The starting design is a minibinder of 63 residues that rests its second helix against a largely helical patch of its target, an OsmC family protein from Bacteroidota. All structures and binding effects described here are computed, not measured.

Starting design: NIFKGMSKELKRLEREEERELRKLEKRLKRAKSKREKKRIEEEMDEVEEKYQIKMMRIIKDKQ

Target: MTVNLQRLDDSFHLQATNENGRTVETDAGPATGGHDAGMRPMQVLLSAVGGCSSIDVIMLLQKQRQDLKDIRIAVTGTRRDEEPRIFTAIHVAYTLVGDIDEKKAERACRLSMEKMCSVSLMLKAGGVEITWDYKVVGE

The predicted pose of the binder on its target:
Amino acid sequence: MTVNLQRLDDSFHLQATNENGRTVETDAGPATGGHDAGMRPMQVLLSAVGGCSSIDVIMLLQKQRQDLKDIRIAVTGTRRDEEPRIFTAIHVAYTLVGDIDEKKAERACRLSMEKMCSVSLMLKAGGVEITWDYKVVGE
Amino acid sequence: NIFKGMSKELKRLEREEERELRKLEKRLKRAKSKREKKRIEEEMDEVEEKYQIKMMRIIKDKQ
């Protein structure tokens, strides 16, 4: 798997492109000389956790015949104070919208985070503490 | 066609799961105590999780 990055300005704004022409953009903040024209690289990492896990959760709930109408995910990272300011912890909060059994909702999130989500498992293997919670809400 | 092979294997696993769950459902209907019912329900949960893991491994291995 390869993505290619190309600089978009004379500073730190880059575009990553996959083999199908799909893109994400990164930039630095003003304090580093960036223009905040894309997500910070660390924010893209958090987005990858949520995106990877959402695929698992959607598939698992579909297999369990649950009527998932929408999924919303908040991914929050805690950075250490010392340089380099890596994430020491990441929390994943799912909001599952629809007529969904609580046991099946918990199982889908748990199986994703403990067994299936490659991004979260790689981060755990790197020493990042990963926690999660969920709630089921009506439409 | 790789997607045909995956679909065939996934259908086989679904049928296996259905057979195992159907046996447990019959036992659950015949259970006489709350403790026995709870134990059978836990067995059904374990079967469901086992097959979810097996199926997801096939799906993700092909992506």

At the centre of the interface, binder Q52, I53, M56 and I59 cover a mostly nonpolar surface formed by target M59, L60, Q64, L111 and M116. At one end, binder D45, E48 and E49 form salt bridges with a cluster of target K103, R107 and R110. At the other, binder K60 pairs with target D56 and hydrogen bonds to the backbone of target M116. This design is the current lead until another improves on it.

What does K26R do in the binder's first helix?

Prediction: Computed binding is about the same, and the change is not kept. Both side chains are positive, and neither makes lasting contact with the target.

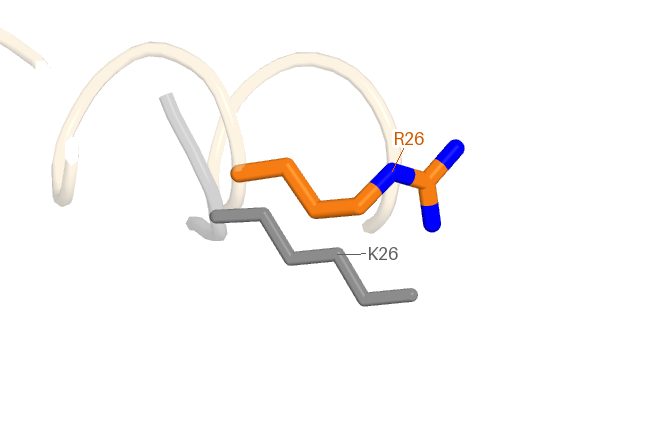
K26R, with no target residue near enough to draw; close-ups show the old side chain in gray, the new in orange and target residues in blue. The close-ups each come from a single predicted structure, whose polar contacts are dashed; some don't hold up in repeat predictions, and the text doesn't count them.

What happens with E49S, I53M and I59W together?

Prediction: Modelled binding is weaker. Serine removes the charge that pairs with target R107 and R110, while the other changes reshape side chains lying against target L111, M116 and M59. The design cannot be placed reliably on the target, and no single change can be blamed.

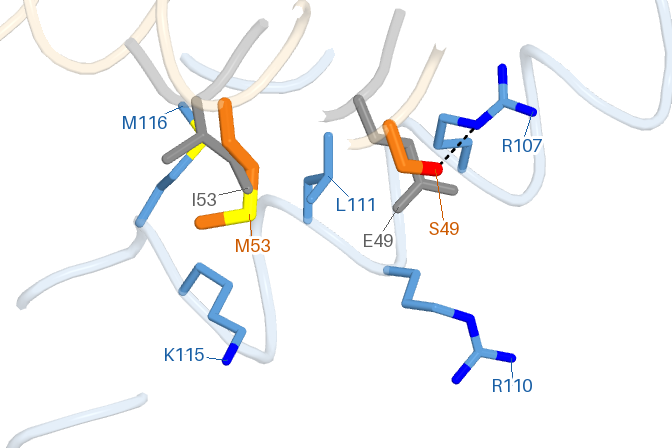
I53M and E49S beside target R107, R110, L111, K115 and M116.

How does a design with E14D, E20K and K60Y fare?

Prediction: Expected binding holds level, so the current lead stays. Binder Y60 gives up lysine's salt bridge and backbone bond, but lies against target I55 and D56 and hydrogen bonds to the latter, which may compensate. In the first helix, binder D14 and E17 pair with target K63, while position 20 stays out of contact.

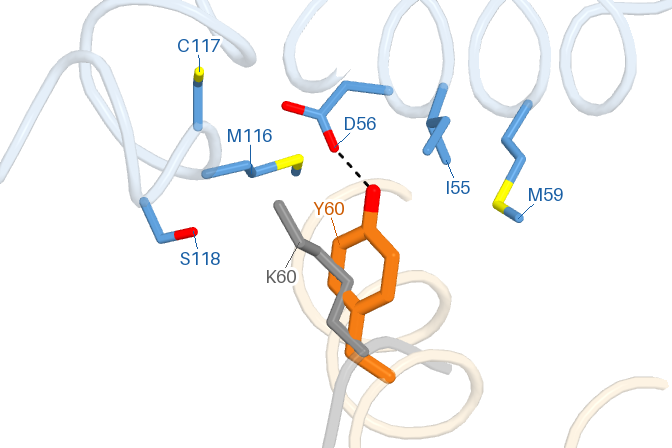
K60Y near target I55, D56, M59 and M116.

What about E14K, E48R and M56L?

Prediction: Predicted binding weakens, with no dependable pose. E48R puts a positive charge where the binder had a salt bridge to target R107, and M56L shortens a side chain nestled among target M59, L60 and M116. Repulsion or poorer packing could be responsible, as could the charge reversal at binder position 14.

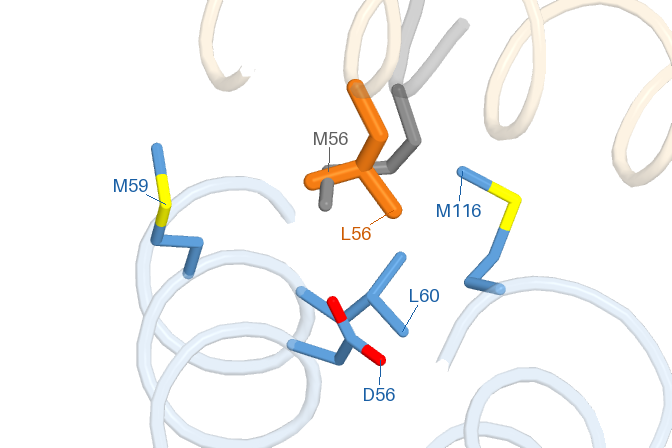
M56L among target D56, M59, L60 and M116.

What does E49G do alone?

Prediction: The result is weaker predicted binding and an uncertain placement. Binder E49 bridges to target R107 and R110, whereas glycine has no side chain to offer and also tends to destabilize helices. Either effect may matter.

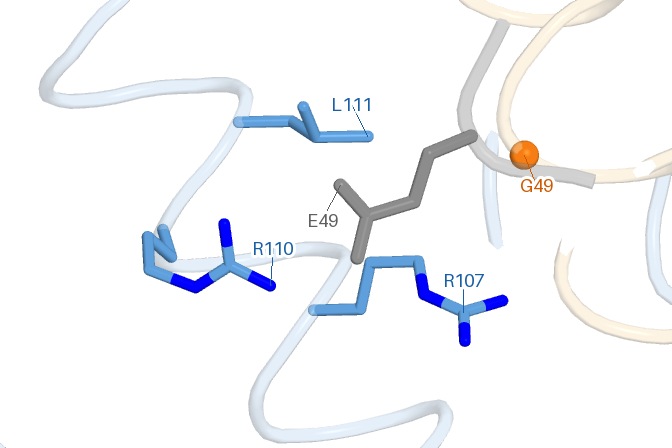
E49G facing target R107, R110 and L111.

How do D45R, Q52K and I53Y work out?

Prediction: Binding is predicted to be weaker, and no clear pose emerges. Arginine replaces an acid paired with target K103 and R107, so repulsion is plausible. However, the design also brings a charge toward target L60 and a bulky ring toward target M116, and these effects cannot be separated.

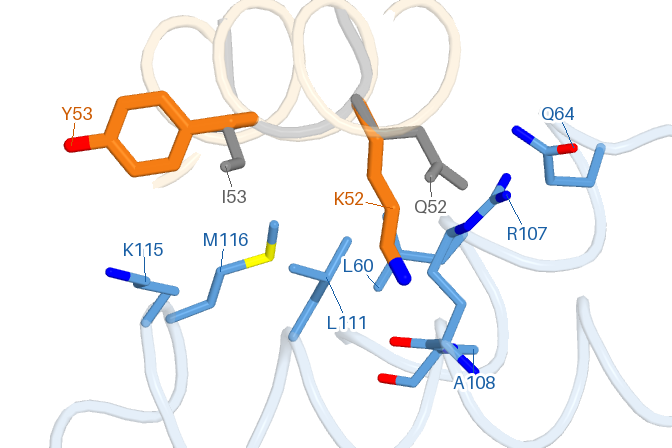
Q52K and I53Y, overlaid on the earlier pose, with target L60, Q64, L111 and M116.

What follows from K60H?

Prediction: Modelled binding comes out weaker, leaving the binder's position in doubt. Lysine and the earlier tyrosine both make a polar contact with target D56. Histidine, shorter and usually uncharged, may be unable to maintain it.

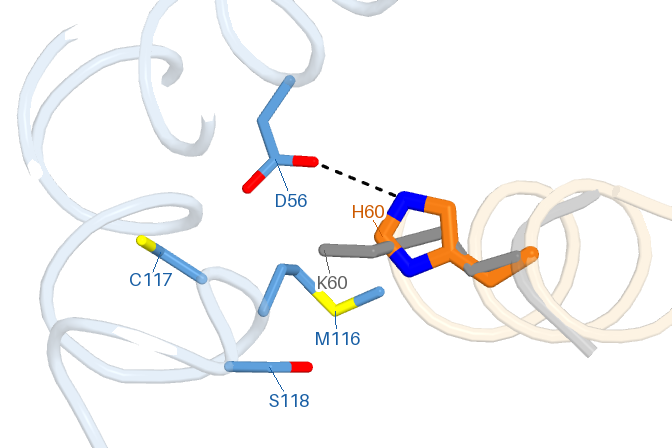
K60H near target D56, M116, C117 and S118.

What is the effect of E14Q?

Prediction: There is little difference in predicted binding, and the current lead stands. Binder position 14 goes from no steady contact to grazing target R65, and binder E17 pairs with target K63, without evident benefit.

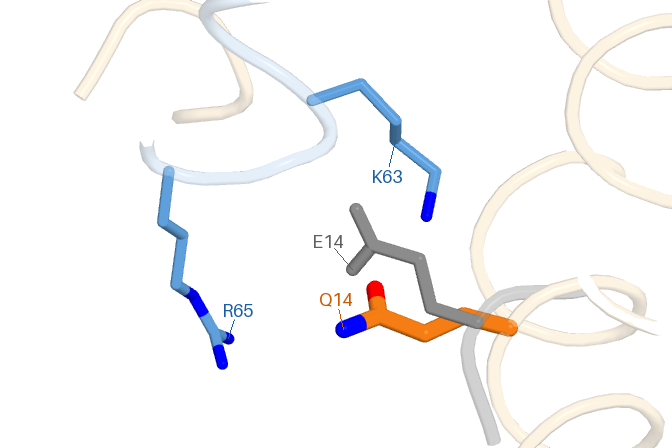
E14Q beside target K63 and R65.

And Q52T?

Prediction: Computed binding is roughly unchanged, so glutamine stays. It rests against target L60, Q64 and L111, while the shorter threonine only brushes L60, K63 and L111. New contacts from binder E17 to target K63 and from binder E48 to target R107 may offset the looser fit.

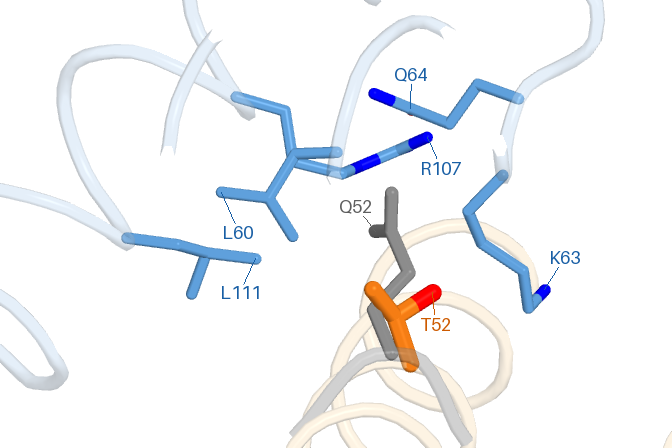
Q52T with target L60, K63, Q64, R107 and L111.

What comes of D45Y, E49Q and I53E?

Prediction: This design has weaker expected binding and no trustworthy pose. It removes acids that pair with target K103, R107 and R110, and adds one against nonpolar target L111 and M116. Each move looks chemically unfavorable, though none is isolated here.

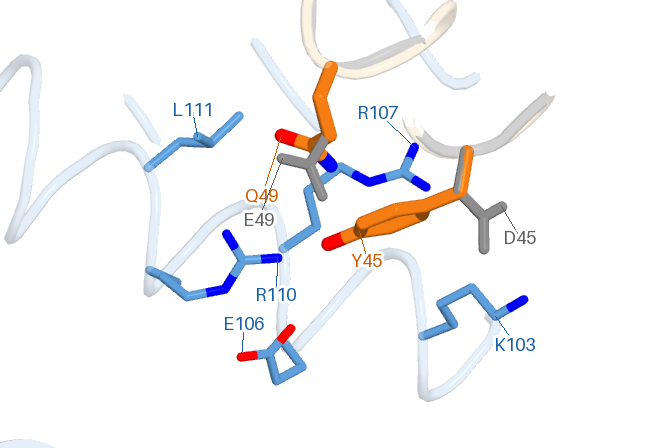
E49Q and D45Y, overlaid on the earlier pose, with target K103, R107 and R110.

What does M55F do in the second helix?

Prediction: Predicted binding is stronger, and this design becomes the current lead. Methionine has no steady contact, but phenylalanine lies against target K63, plausibly using its flat ring to cover the lysine's hydrocarbon stem. Elsewhere, binder E17 pairs with that lysine and binder Q52 hydrogen bonds to the backbone of target L60. Binder E49 gains contact with target L111 but loses its salt bridge to target R107.

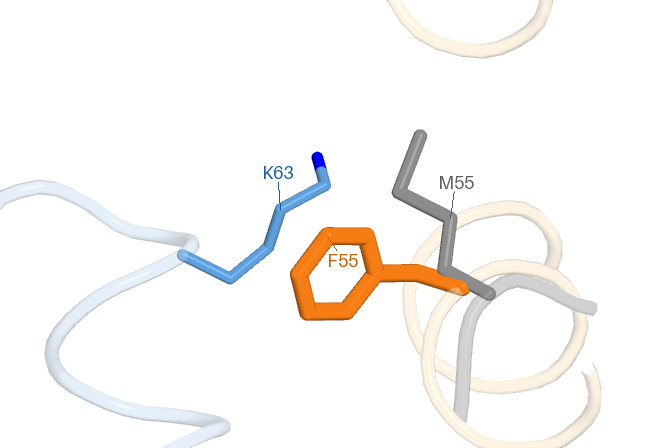
M55F next to target K63.

What happens when E14I, Q52E and I53Y are added?

Prediction: Modelled binding grows stronger, and all three changes carry forward. Binder E52 keeps glutamine's packing while forming a salt bridge to target R107 and a hydrogen bond to target Q64, so an acid may suit this positive neighborhood. Binder Y53 touches target K115 and M116 but no longer L111, and binder position 14 trades the current lead's salt bridge to target R65 for a glancing contact with target K63. Binder I2 and F3 settle against target K63 and R65, while binder D45 loses contacts with target K103 and R107. The credit cannot be divided from this design alone.

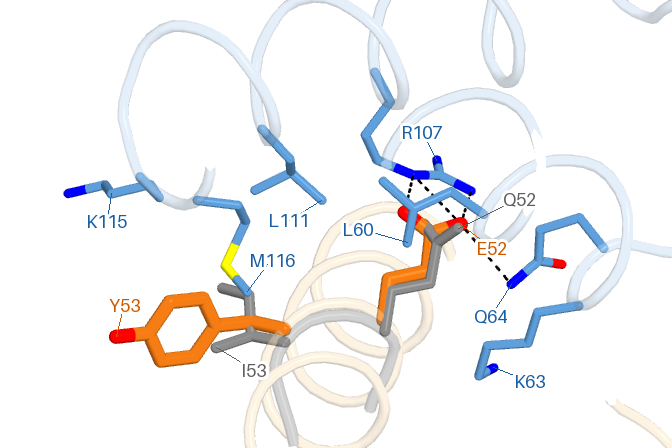
Q52E and I53Y with target L60, Q64, R107, L111, K115 and M116.

How does E52D compare?

Prediction: Expected binding is much the same, and glutamate remains. The shorter acid still bonds to target R107 and Q64, exchanging its packing against R107 and L111 for a salt bridge to target K63.

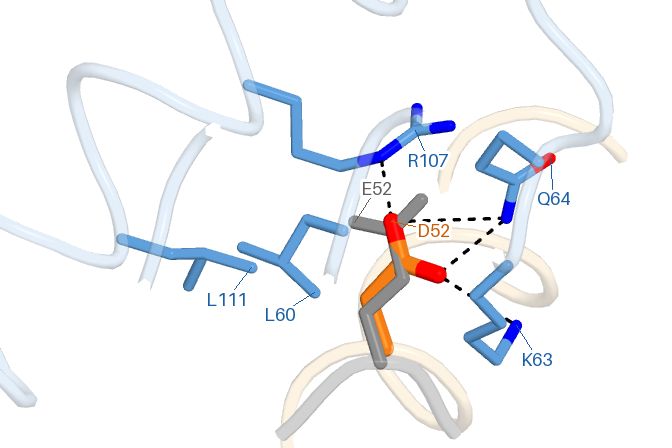
E52D among target L60, K63, Q64, R107 and L111.

What about Y53I?

Prediction: Stronger predicted binding makes this the current lead. Restoring isoleucine recovers contact with target L111 and keeps target K115, suggesting that a compact, branched side chain fits here better than a large ring. The earlier gain therefore probably comes from Q52E, E14I or both.

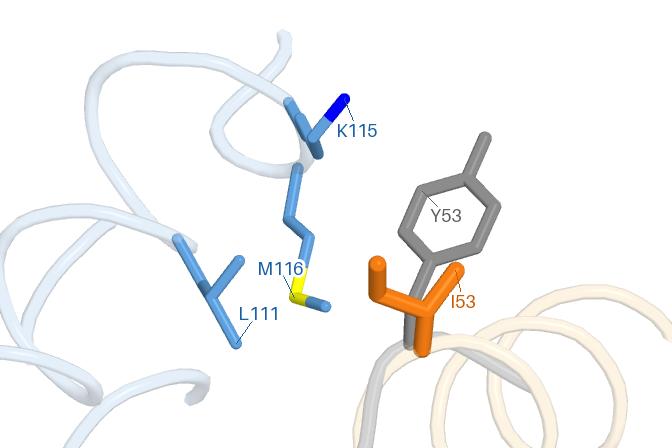
Y53I against target L111, K115 and M116.

What do L10A, E18Q and E52D do together?

Prediction: Computed binding hardly moves, and none is kept. Binder positions 10 and 18 have no lasting target contact before or after. Binder D52 again packs less than glutamate but keeps its bonds to target R107 and Q64 and pairs with target K63, apparently an even trade.

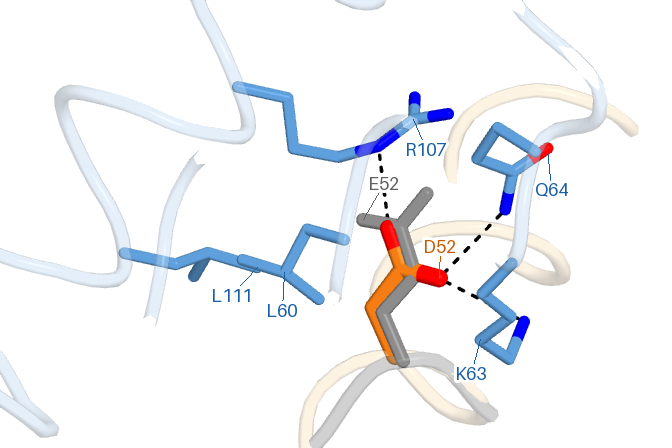
E52D with target L60, K63, Q64, R107 and L111.

How does K60Y fare by itself?

Prediction: Predicted binding stays level, so lysine remains. Tyrosine replaces the salt bridge to target D56 with a hydrogen bond, and contact with target I55 may make up for the lost bond to the backbone of target M116.

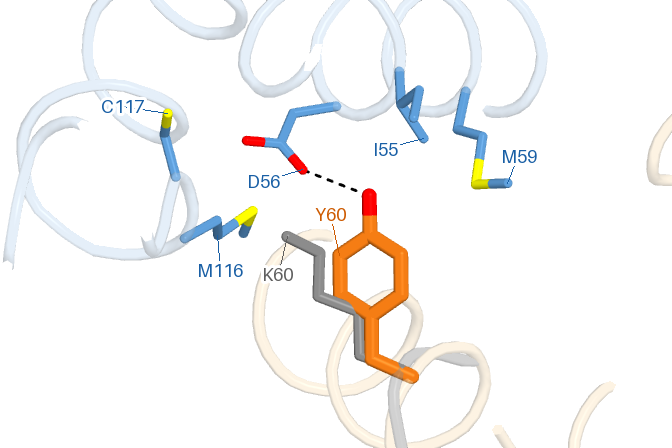
K60Y beside target I55, D56, M59 and M116.

What is the effect of F3W, I14D and D61S?

Prediction: Binding is modelled as stronger, and the design becomes the current lead. In the binder's opening loop, W3 lies against target K63 and R65 as phenylalanine does, and adds a hydrogen bond to the backbone of target Q62. Binder position 14 loses its faint touch on target K63, and position 61 remains out of contact. Tryptophan, whose ring can donate a hydrogen bond, is a plausible source of the gain, but it is not tested alone.

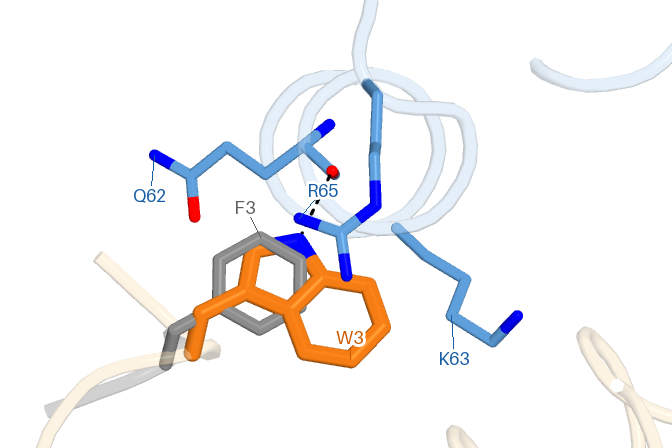
F3W near target Q62, K63 and R65.

That design is the best overall. It carries F3W, E14D, Q52E, M55F and D61S relative to the start, with far stronger predicted binding and a confidently modelled interface.

Final design: NIWKGMSKELKRLDREEERELRKLEKRLKRAKSKREKKRIEEEMDEVEEKYEIKFMRIIKSKQ

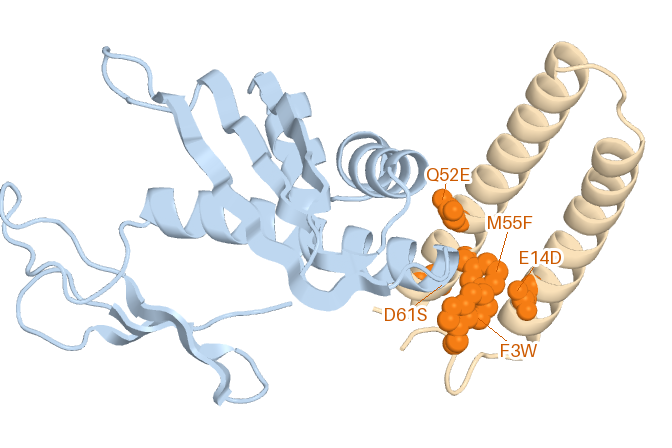
The final complex, with the target in pale blue, the binder in pale orange and side chains that differ from the start as orange spheres.

So what does this target want from a binder?

The predictions favor a nonpolar centre, with binder I53, M56 and I59 covering target M59, L60, L111 and M116, and isoleucine preferred to tyrosine at 53. Beside it, they favor acids at binder positions 45, 48, 49 and 52, facing target K103, R107 and R110, with either acid serving at 52. Binder position 60 appears to need a side chain that can bond to target D56, such as lysine or tyrosine. Around target K63, they favor phenylalanine at binder position 55 and, less certainly, tryptophan at 3, with binder E17 supplying a salt bridge.

The clearest things to avoid in the binder are glycine at 49 and histidine at 60. Positive charges at 45 or 48 and an acid at 53 also accompany weaker predicted binding, though they are tried only alongside other changes.